Biochemist: This site on futalosine hydrolase puts the polar backbone of a strand edge beside helices bearing both greasy and charged side chains. How does a 90-residue minibinder satisfy such a mixed surface?

The target sequence is MYILLVAATSFEIQPTMAQLPRRHEMEALLTGVGSIPTTWSLMRQIGRRRPDCIIQAGIAGCFIPGAIGQVMAIKEEAFGDVGVQENGAFKSVFDLHLMDSNTPPFTNGRLVNPYKKWLDSTGLQQVRAITINEISTTPSRIEWYQQNIAPVVESMEGAAHHYVCLQENIPFLQLRSVSNDVGQRDKSKWDFKASIAALNSKLAGILEDLTPDIITL

The starting binder is MELYDYTVKMRVRASKRNLDDFKEELEDDEDLGHLLDKLEITVDNDNFNDEFQLVDVTFELSGVTLEDLYNFIGLAGEHFGSPVTFKVER

Folding the sequences together gives this model.
């Protein structure tokens, strides 16, 4: 199989890319940070050479304290901050009726990974995530996410990955290792070393177990 | 401790000057500077020049450690930025 491993930066996946020999052909795609570069880079690479499956790997902030170093599989994504802050409240693009929450690839405003067999095979906690353009620090916005979306983690790229893979009908995973608590701006309390090590350890196991059967619906 | 030959194939946006800057950055690196003598670089573009363009670059590393490879991938990825497509072979 031809596997595309996707990350925002090289540091997130370079240990996995250096693991040789491999069972499957694998290329890395470094997209840069954020949904726009991720979407563009994914479409360009898919158009150049279509993968059999795509794994996105990265770090994330966690809404649940004490999770630093844990690796999670993302079962669904949502837009976190696509909308308007108005009159003391956030309204999403779906609340504004600028997009229909059930127009494919969205299901009730969510970008759901339908590859349940593959998700289950990871052995990882399967969680809901949001994708944000502005890293969350404001308590009222964090509370709004918790009440209206109930995410476990936030990232800057995940929804773009889900969106593209669903639209292109390509089997996919998103894996996130917790580097920090959401709202923590003291980066000395973030743990990149532990989170990256945990991420790449789980990637190695997932790649070892990967077969054409487990990526089917 | 153990030494291997690796091939790193990258598709990057680069110019001739930008690639020369990478070589200088590698040479000046305290931990990786020794790799310059162990590195062969091939650009798959006959018209590679000072304009930024999408090119395929092959880096052949001879007799290097796994740690050297890890750090080389990191340095190259940071230098060429994104998007980058790459693969590693031994």
């Amino acid at each position: 199989m031809y596997i595309l491993l996707v990350a925002a930066t090289s540091f997130e996946i370079q240990p996995t890319m250096a693991q040789l020999p491999r069972r499957h052909e694998m290329e890395a795609l470094l997209t840069g940070v954020g949904s726009i570069p991720t979407t563009w880079s994914l479409m360009r690479q898919i158009g150049r050479r279509r993968p059999d499956c795509i794994i996105q790997a990265g770090i994330a902030g966690c809404f649940i304290p004490g999770a630093i170093g844990q690796v999670m599989a993302i079962k669904e994504e949502a837009f976190g901050d696509v909308g308007v802050q108005e009159n003391g409240a956030f309204k999403s693009v779906f609340d504004l009726h600028l997009m229909d929450s059930n127009t494919p690839p969205f299901t009730n405003g969510r970008l759901v990974n339908p590859y349940k067999k593959w998700l289950d095979s990871t052995g990882l906690q399967q969680v809901r995530a949001i994708t944000i353009n502005e890293i969350s620090t404001t308590p009222s916005r964090i509370e709004w996410y918790q009440q209206n979306i109930a995410p476990v983690v936030e990232s800057m790229e995940g929804a773009a990955h889900h969106y593209v893979c669903l639209q292109e009908n390509i089997p996919f995973l998103q894996l996130r290792s917790v580097s920090n608590d959401v709202g923590q701006r003291d980066k000395s309390k973030w743990d990149f070393k532990a989170s990256i090590a945990a991420l790449n350890s789980k990637l190695a196991g997932i790649l070892e177990d990967l077969t054409p059967d487990i990526i089917t619906l | 401790m153990e030494l291997y030959d690796y091939t790193v194939k990258m598709r990057v946006r680069a110019s001739k000057r930008n690639l020369d800057d990478f070589k200088e950055e590698l040479e000046d690196d305290e931990d990786l500077g020794h790799l310059l003598d162990k590195l062969e670089i091939t650009v798959d573009n006959d018209n590679f020049n000072d304009e930024f363009q999408l090119v395929d670059v092959t880096f052949e590393l001879s007799g290097v450690t796994l740690e050297d490879l890890y750090n080389f991938i990191g340095l190259a990825g940071e230098h060429f930025g994104s998007p980058v497509t790459f693969k590693v072979e031994r």

Structural biologist: Every structure and binding effect here comes from computation rather than measurement. In the starting model, the binder's fourth strand pairs with the target's backbone at A28 and L30, while its third helix lies against the target's Q14, P15 and A18. Each variant is compared with the parent, meaning the best design so far.

Biochemist: What does K87→Y do in the binder's fourth strand?

Structural biologist: It is predicted to impair binding severely. K87 forms a salt bridge with the target's E25 and rests against its E27. Tyrosine brings no positive charge to this acidic patch, which may explain the loss, though the variant cannot be placed reliably enough to show new contacts.

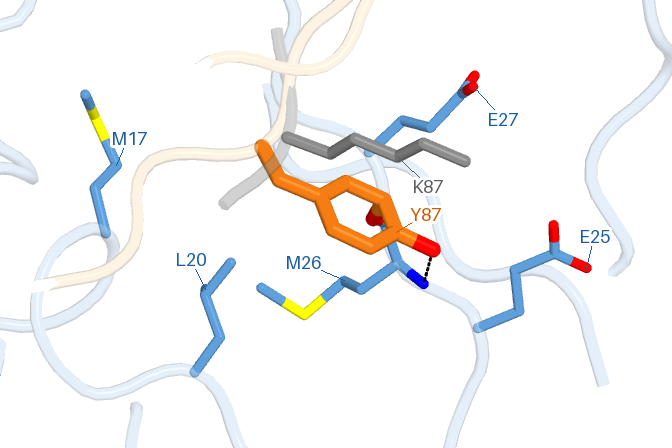
K87→Y near the target's E25, M26 and E27, with the old side chain gray, the new one orange and target residues blue. In every panel, a dashed line is a polar contact in that particular model; the description keeps to bonds found in a majority of the models.

Biochemist: And T85→V, on the same strand?

Structural biologist: Predicted binding is essentially unchanged, so the parent stays. Threonine touches the target's E27 and hydrogen-bonds to its Q45. Valine, similar in shape but lacking the hydroxyl, lies against both, suggesting that the hydrogen bond is dispensable.

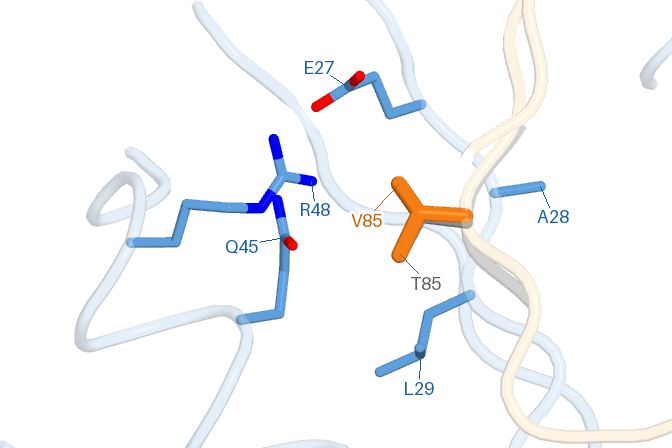
T85→V beside the target's E27, L29 and Q45.

Biochemist: What about L66→Y with I73→Y in the third helix?

Structural biologist: That variant is a poorer predicted binder. In the parent, L66 meets the target's A18 and I73 meets its Q14. The larger rings may crowd the facing helices, but their placement is uncertain and neither mutation can be blamed alone.

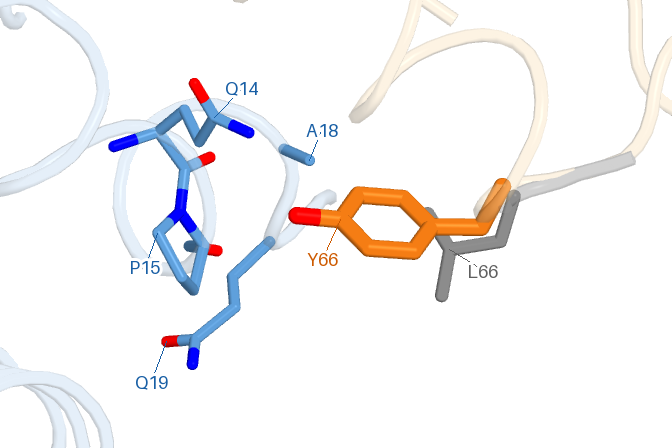
L66→Y, with the variant laid onto the parent's pose, near the target's Q14, P15, A18 and Q19.

Biochemist: How does L69→V fare?

Structural biologist: It is predicted to impair binding. The binder's L69 reaches the target's A18, whereas the variant has no dependable docking position. Valine is shorter and branches next to the backbone, which suits helices less well, so either reach or helix stability could suffer.

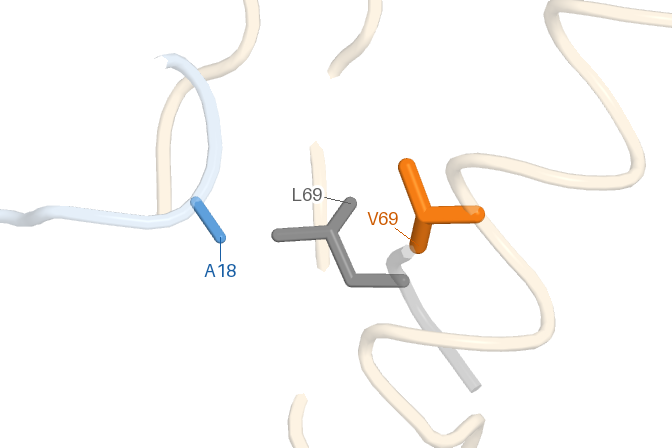
L69→V opposite the target's A18.

Biochemist: Back on the fourth strand, what happens with V88→D?

Structural biologist: It gives a far poorer predicted binder. V88 makes a nonpolar contact with the target's M17, and with aspartate the complex is no longer well defined. A carboxylate there would probably shed water without gaining a compensating partner.

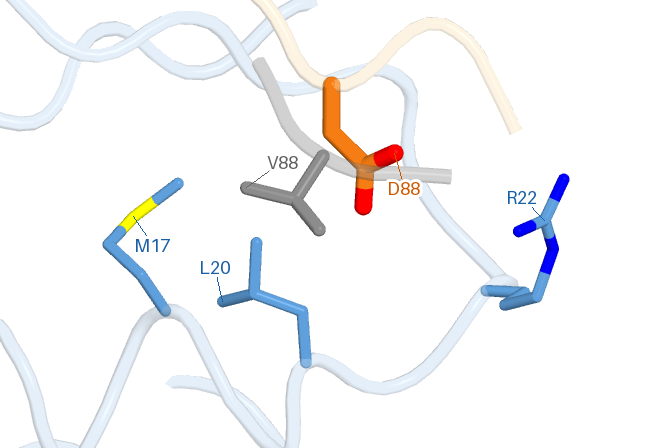
V88→D near the target's M17, L20 and R22.

Biochemist: And L66→M together with L69→K?

Structural biologist: The pair is predicted to impair binding greatly. Both leucines sit against the target's A18, and their replacements cannot be located with confidence. Methionine remains hydrophobic, so lysine's charge is the likelier difficulty, although this variant does not separate them.

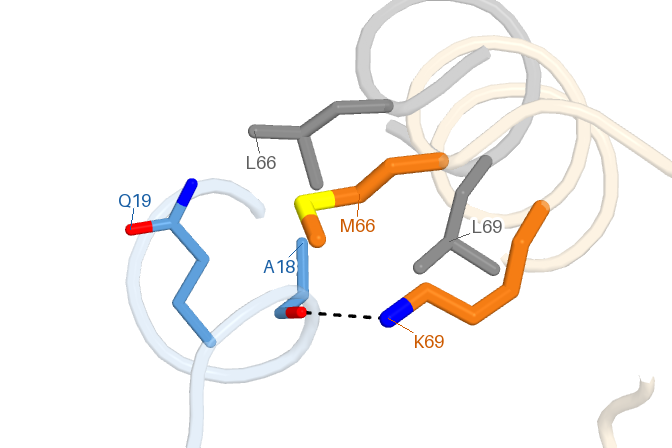
L66→M and L69→K by the target's A18 and Q19.

Biochemist: What follows from F86→D?

Structural biologist: A much poorer predicted binder, with no trustworthy arrangement on the target. The F86 ring nestles among the target's M17, A28 and L30, while its backbone hydrogen-bonds to that of A28. Aspartate could offer the same backbone groups, but presumably leaves this hydrophobic patch poorly covered and facing a charge.

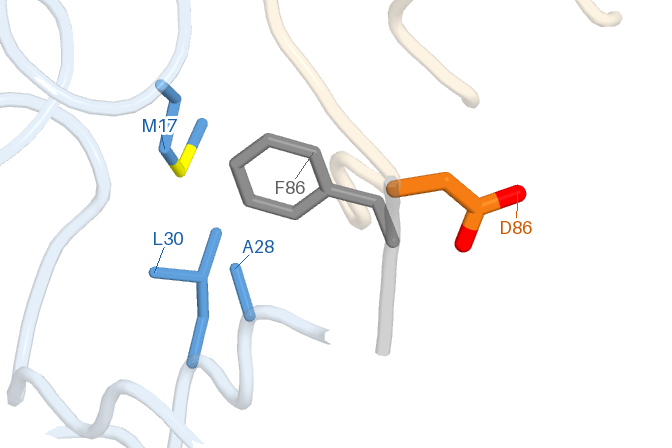
F86→D among the target's M17, A28 and L30.

Biochemist: Suppose K87→L comes with V88→M?

Structural biologist: Together they are predicted to impair binding sharply. Leucine cannot keep the salt bridge to the target's E25, and methionine puts a longer, more flexible chain where valine meets the target's M17. Either could matter, and the modelled complex is too uncertain to say which.

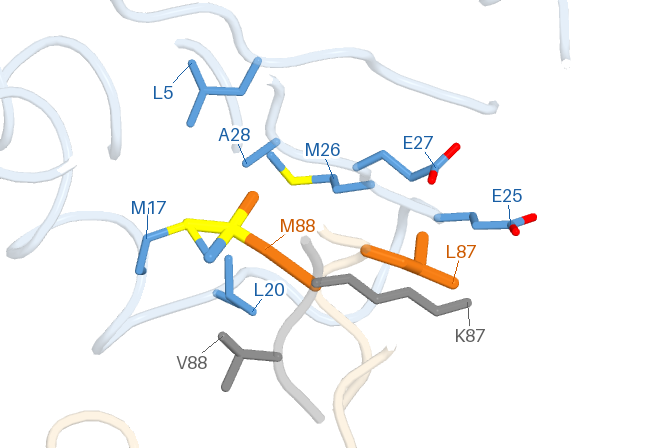
K87→L and V88→M near the target's M17, L20, E25 and E27.

Biochemist: How about F86→L with R90→V?

Structural biologist: This is a poorer predicted binder, and the starting design remains the parent. Leucine offers less surface than phenylalanine to the target's M17, A28 and L30, while valine shortens the terminal residue that leans on the target's L20. Lost packing is plausible, but the new contacts are unresolved.

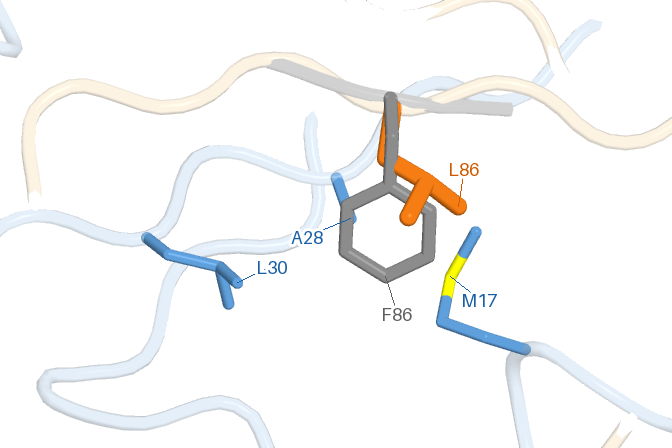
F86→L facing the target's M17, A28 and L30.

Biochemist: What do P83→G and F86→Y do together?

Structural biologist: They are predicted to improve binding greatly, and this variant becomes the parent. P83 rests against the target's W40, whereas G83 hydrogen-bonds through its backbone to the target's L30 backbone and to its S41. Glycine has the amide hydrogen that proline lacks, so it plausibly extends the strand pairing. Y86 preserves the ring's contacts with the target's M17, A28 and L30, along with the backbone bond to A28.

Elsewhere, the binder's S82 gains a hydrogen bond to the target's T31 backbone, while the binder's Y6, L69 and I73 lose packing. The contacts change more at position 83 than at 86, but the credit belongs to the pair.

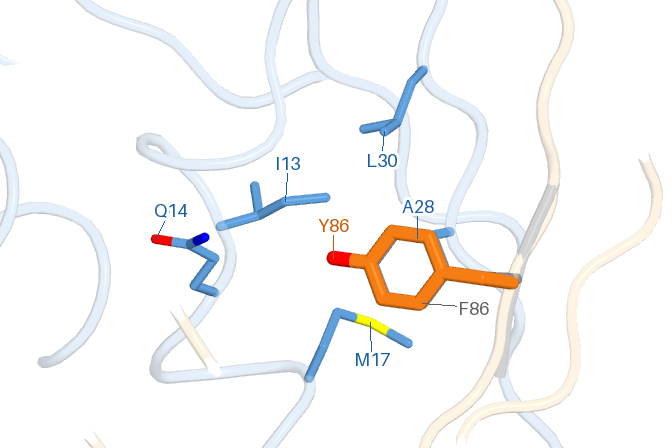
F86→Y amid the target's I13, Q14, M17, A28 and L30.

Biochemist: On that parent, what is the effect of L69→P?

Structural biologist: It is predicted to impair binding heavily. Leucine and proline both only graze the target's A18, so direct contact explains little. Proline probably distorts the third helix. Consistent with that, the backbone hydrogen bond to the target's Q14 shifts from the binder's Y70 to G74, and G83 loses its bond to the target's S41.

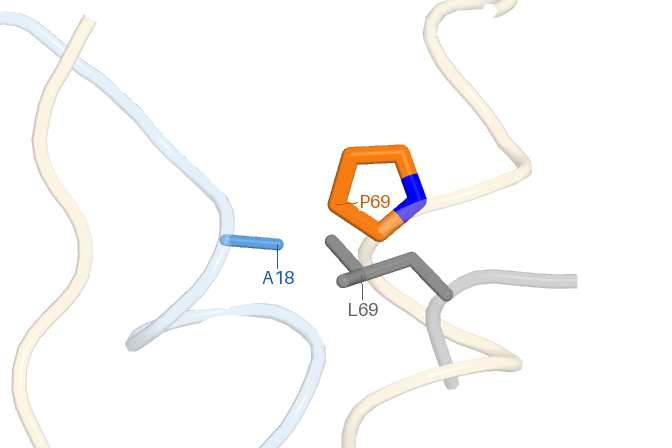
L69→P across from the target's A18.

Biochemist: And next door, Y70→L?

Structural biologist: Predicted binding stays level, and tyrosine is retained. Leucine keeps the backbone hydrogen bond and packing with the target's Q14 but gives up its P15, while the binder's Y6 and R90 pick up contacts with the target's L20. The ring seems optional here.

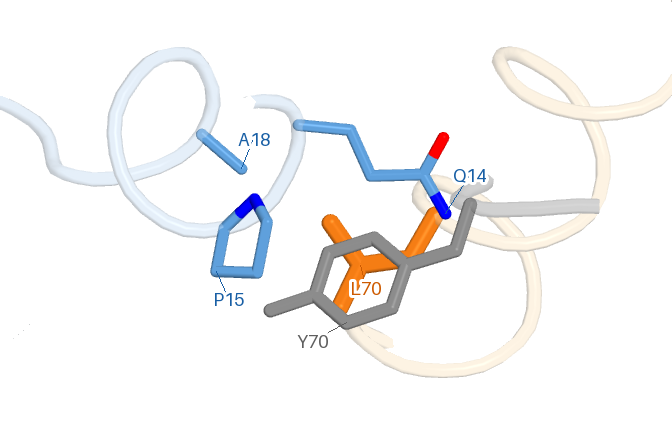
Y70→L alongside the target's Q14, P15 and A18.

Biochemist: What about V88→L combined with R90→V?

Structural biologist: That makes a far poorer predicted binder, whose position on the target is unsettled. In the parent, V88 contacts the target's M17 and hydrogen-bonds through its backbone to the target's R22, while R90 merely brushes L20 on the target. Valine's compact shape and preference for strands may matter at 88, but R90→V could contribute too.

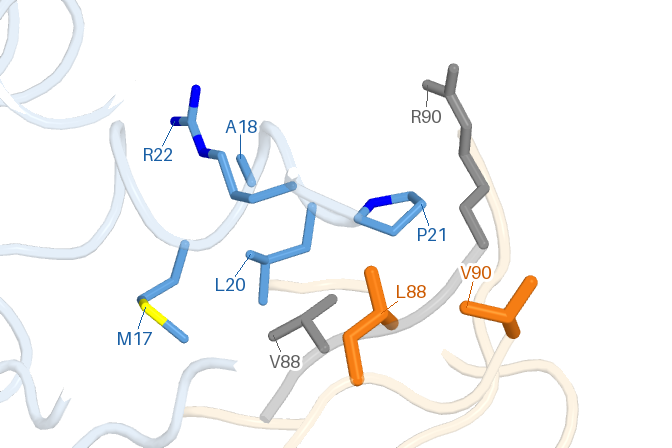
V88→L and R90→V near the target's M17, L20 and R22.

Biochemist: How does R11→H, in the first strand, fare with K87→W?

Structural biologist: It is a comparable predicted binder, and neither mutation is carried forward. R11 lies against the target's R48, like charge beside like charge. Histidine keeps that contact and adds a hydrogen bond, while W87 only skims the target's M26 and E27. In this parent K87 already lacks its salt bridge to the target's E25, which may be why an aromatic is tolerated now. The two mutations could also offset each other.

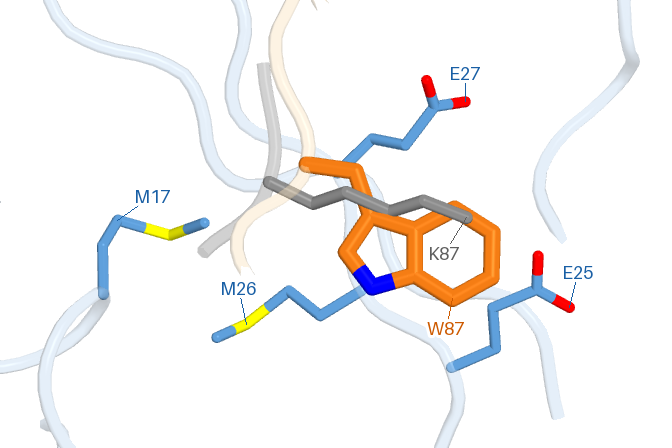
K87→W beside the target's M17, E25, M26 and E27.

Biochemist: What does L69→G do?

Structural biologist: It is predicted to impair binding. Leucine's faint contact with the target's A18 disappears, as do the backbone bonds from Y70 to the target's Q14 and from G83 to its S41, although the binder's G74 gains bonds to the target's S10 and Q14. Valine, proline and glycine all favor helices less than leucine does, so L69 may chiefly support the binder's own structure.

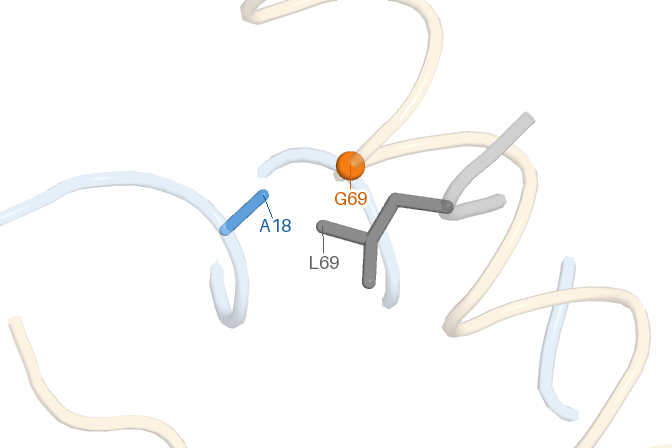
L69→G near the target's A18.

Biochemist: And L54→W, in the third strand, with R90→Y?

Structural biologist: Predicted binding is about the same, so the parent stands. L54 hardly reaches the target's R44, whereas tryptophan lies against both its W40 and R44. Tyrosine likewise firms up a marginal contact with the target's L20. The added packing brings no net benefit, and the contacts do not clearly say why.

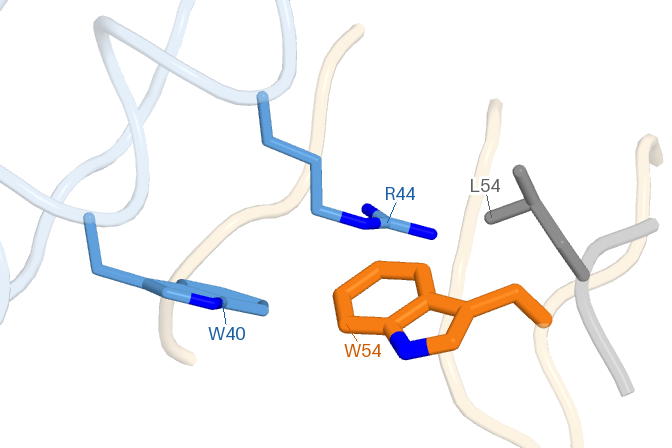
L54→W by the target's W40 and R44.

Biochemist: What happens with R13→E in the first strand?

Structural biologist: It is predicted to improve binding, and the mutation is kept. The binder's R13 makes only glancing contact with the target's R44, another positive residue. Glutamate reverses the charge and forms a salt bridge with it. As this is the only mutation, charge complementarity is the likely explanation.

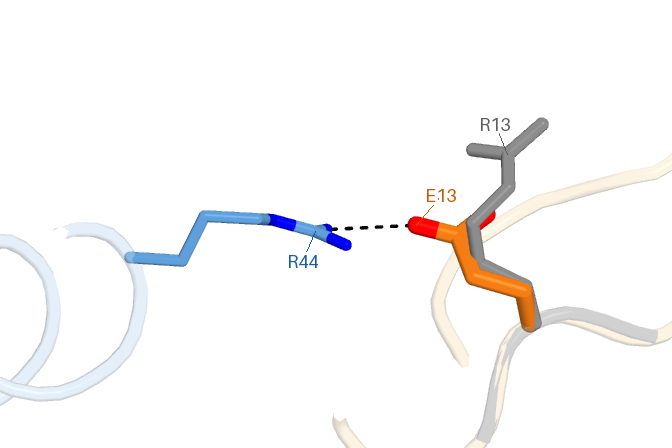
R13→E next to the target's R44.

Biochemist: Which design ranks highest overall?

Structural biologist: The one carrying R13→E, P83→G and F86→Y. It is a far better predicted binder than the start, with a confidently modelled interface.

Its sequence is MELYDYTVKMRVEASKRNLDDFKEELEDDEDLGHLLDKLEITVDNDNFNDEFQLVDVTFELSGVTLEDLYNFIGLAGEHFGSGVTYKVER

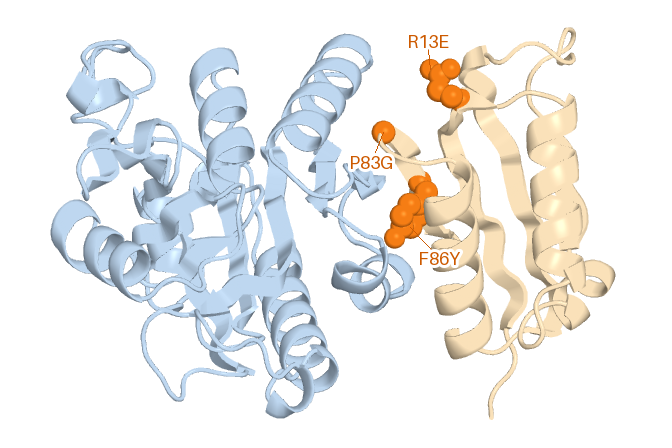
The whole final complex, with the target pale blue, the binder pale orange and side chains that differ from the start as orange spheres.

Biochemist: So what does this target want from a binder?

Structural biologist: The predictions favor a strand whose backbone, at binder positions 83, 84 and 86, pairs with the target's L30 and A28. Glycine at 83 and tyrosine at 86 are favored as a pair, with the ring covering the target's M17, A28 and L30 and a compact valine at 88 beside it. Off that strand, an acidic residue at 13 suits the target's R44. The third helix does best with leucine at 69, while either tyrosine or leucine at 70 can meet the target's Q14. Position 85 accepts threonine or valine.

The predictions argue against aspartate at 86 or 88, poor helix formers at 69, and removing the lysine at 87 while it bridges to the target's E25. Larger aromatics at 54 and 90 add contact without improving predicted binding.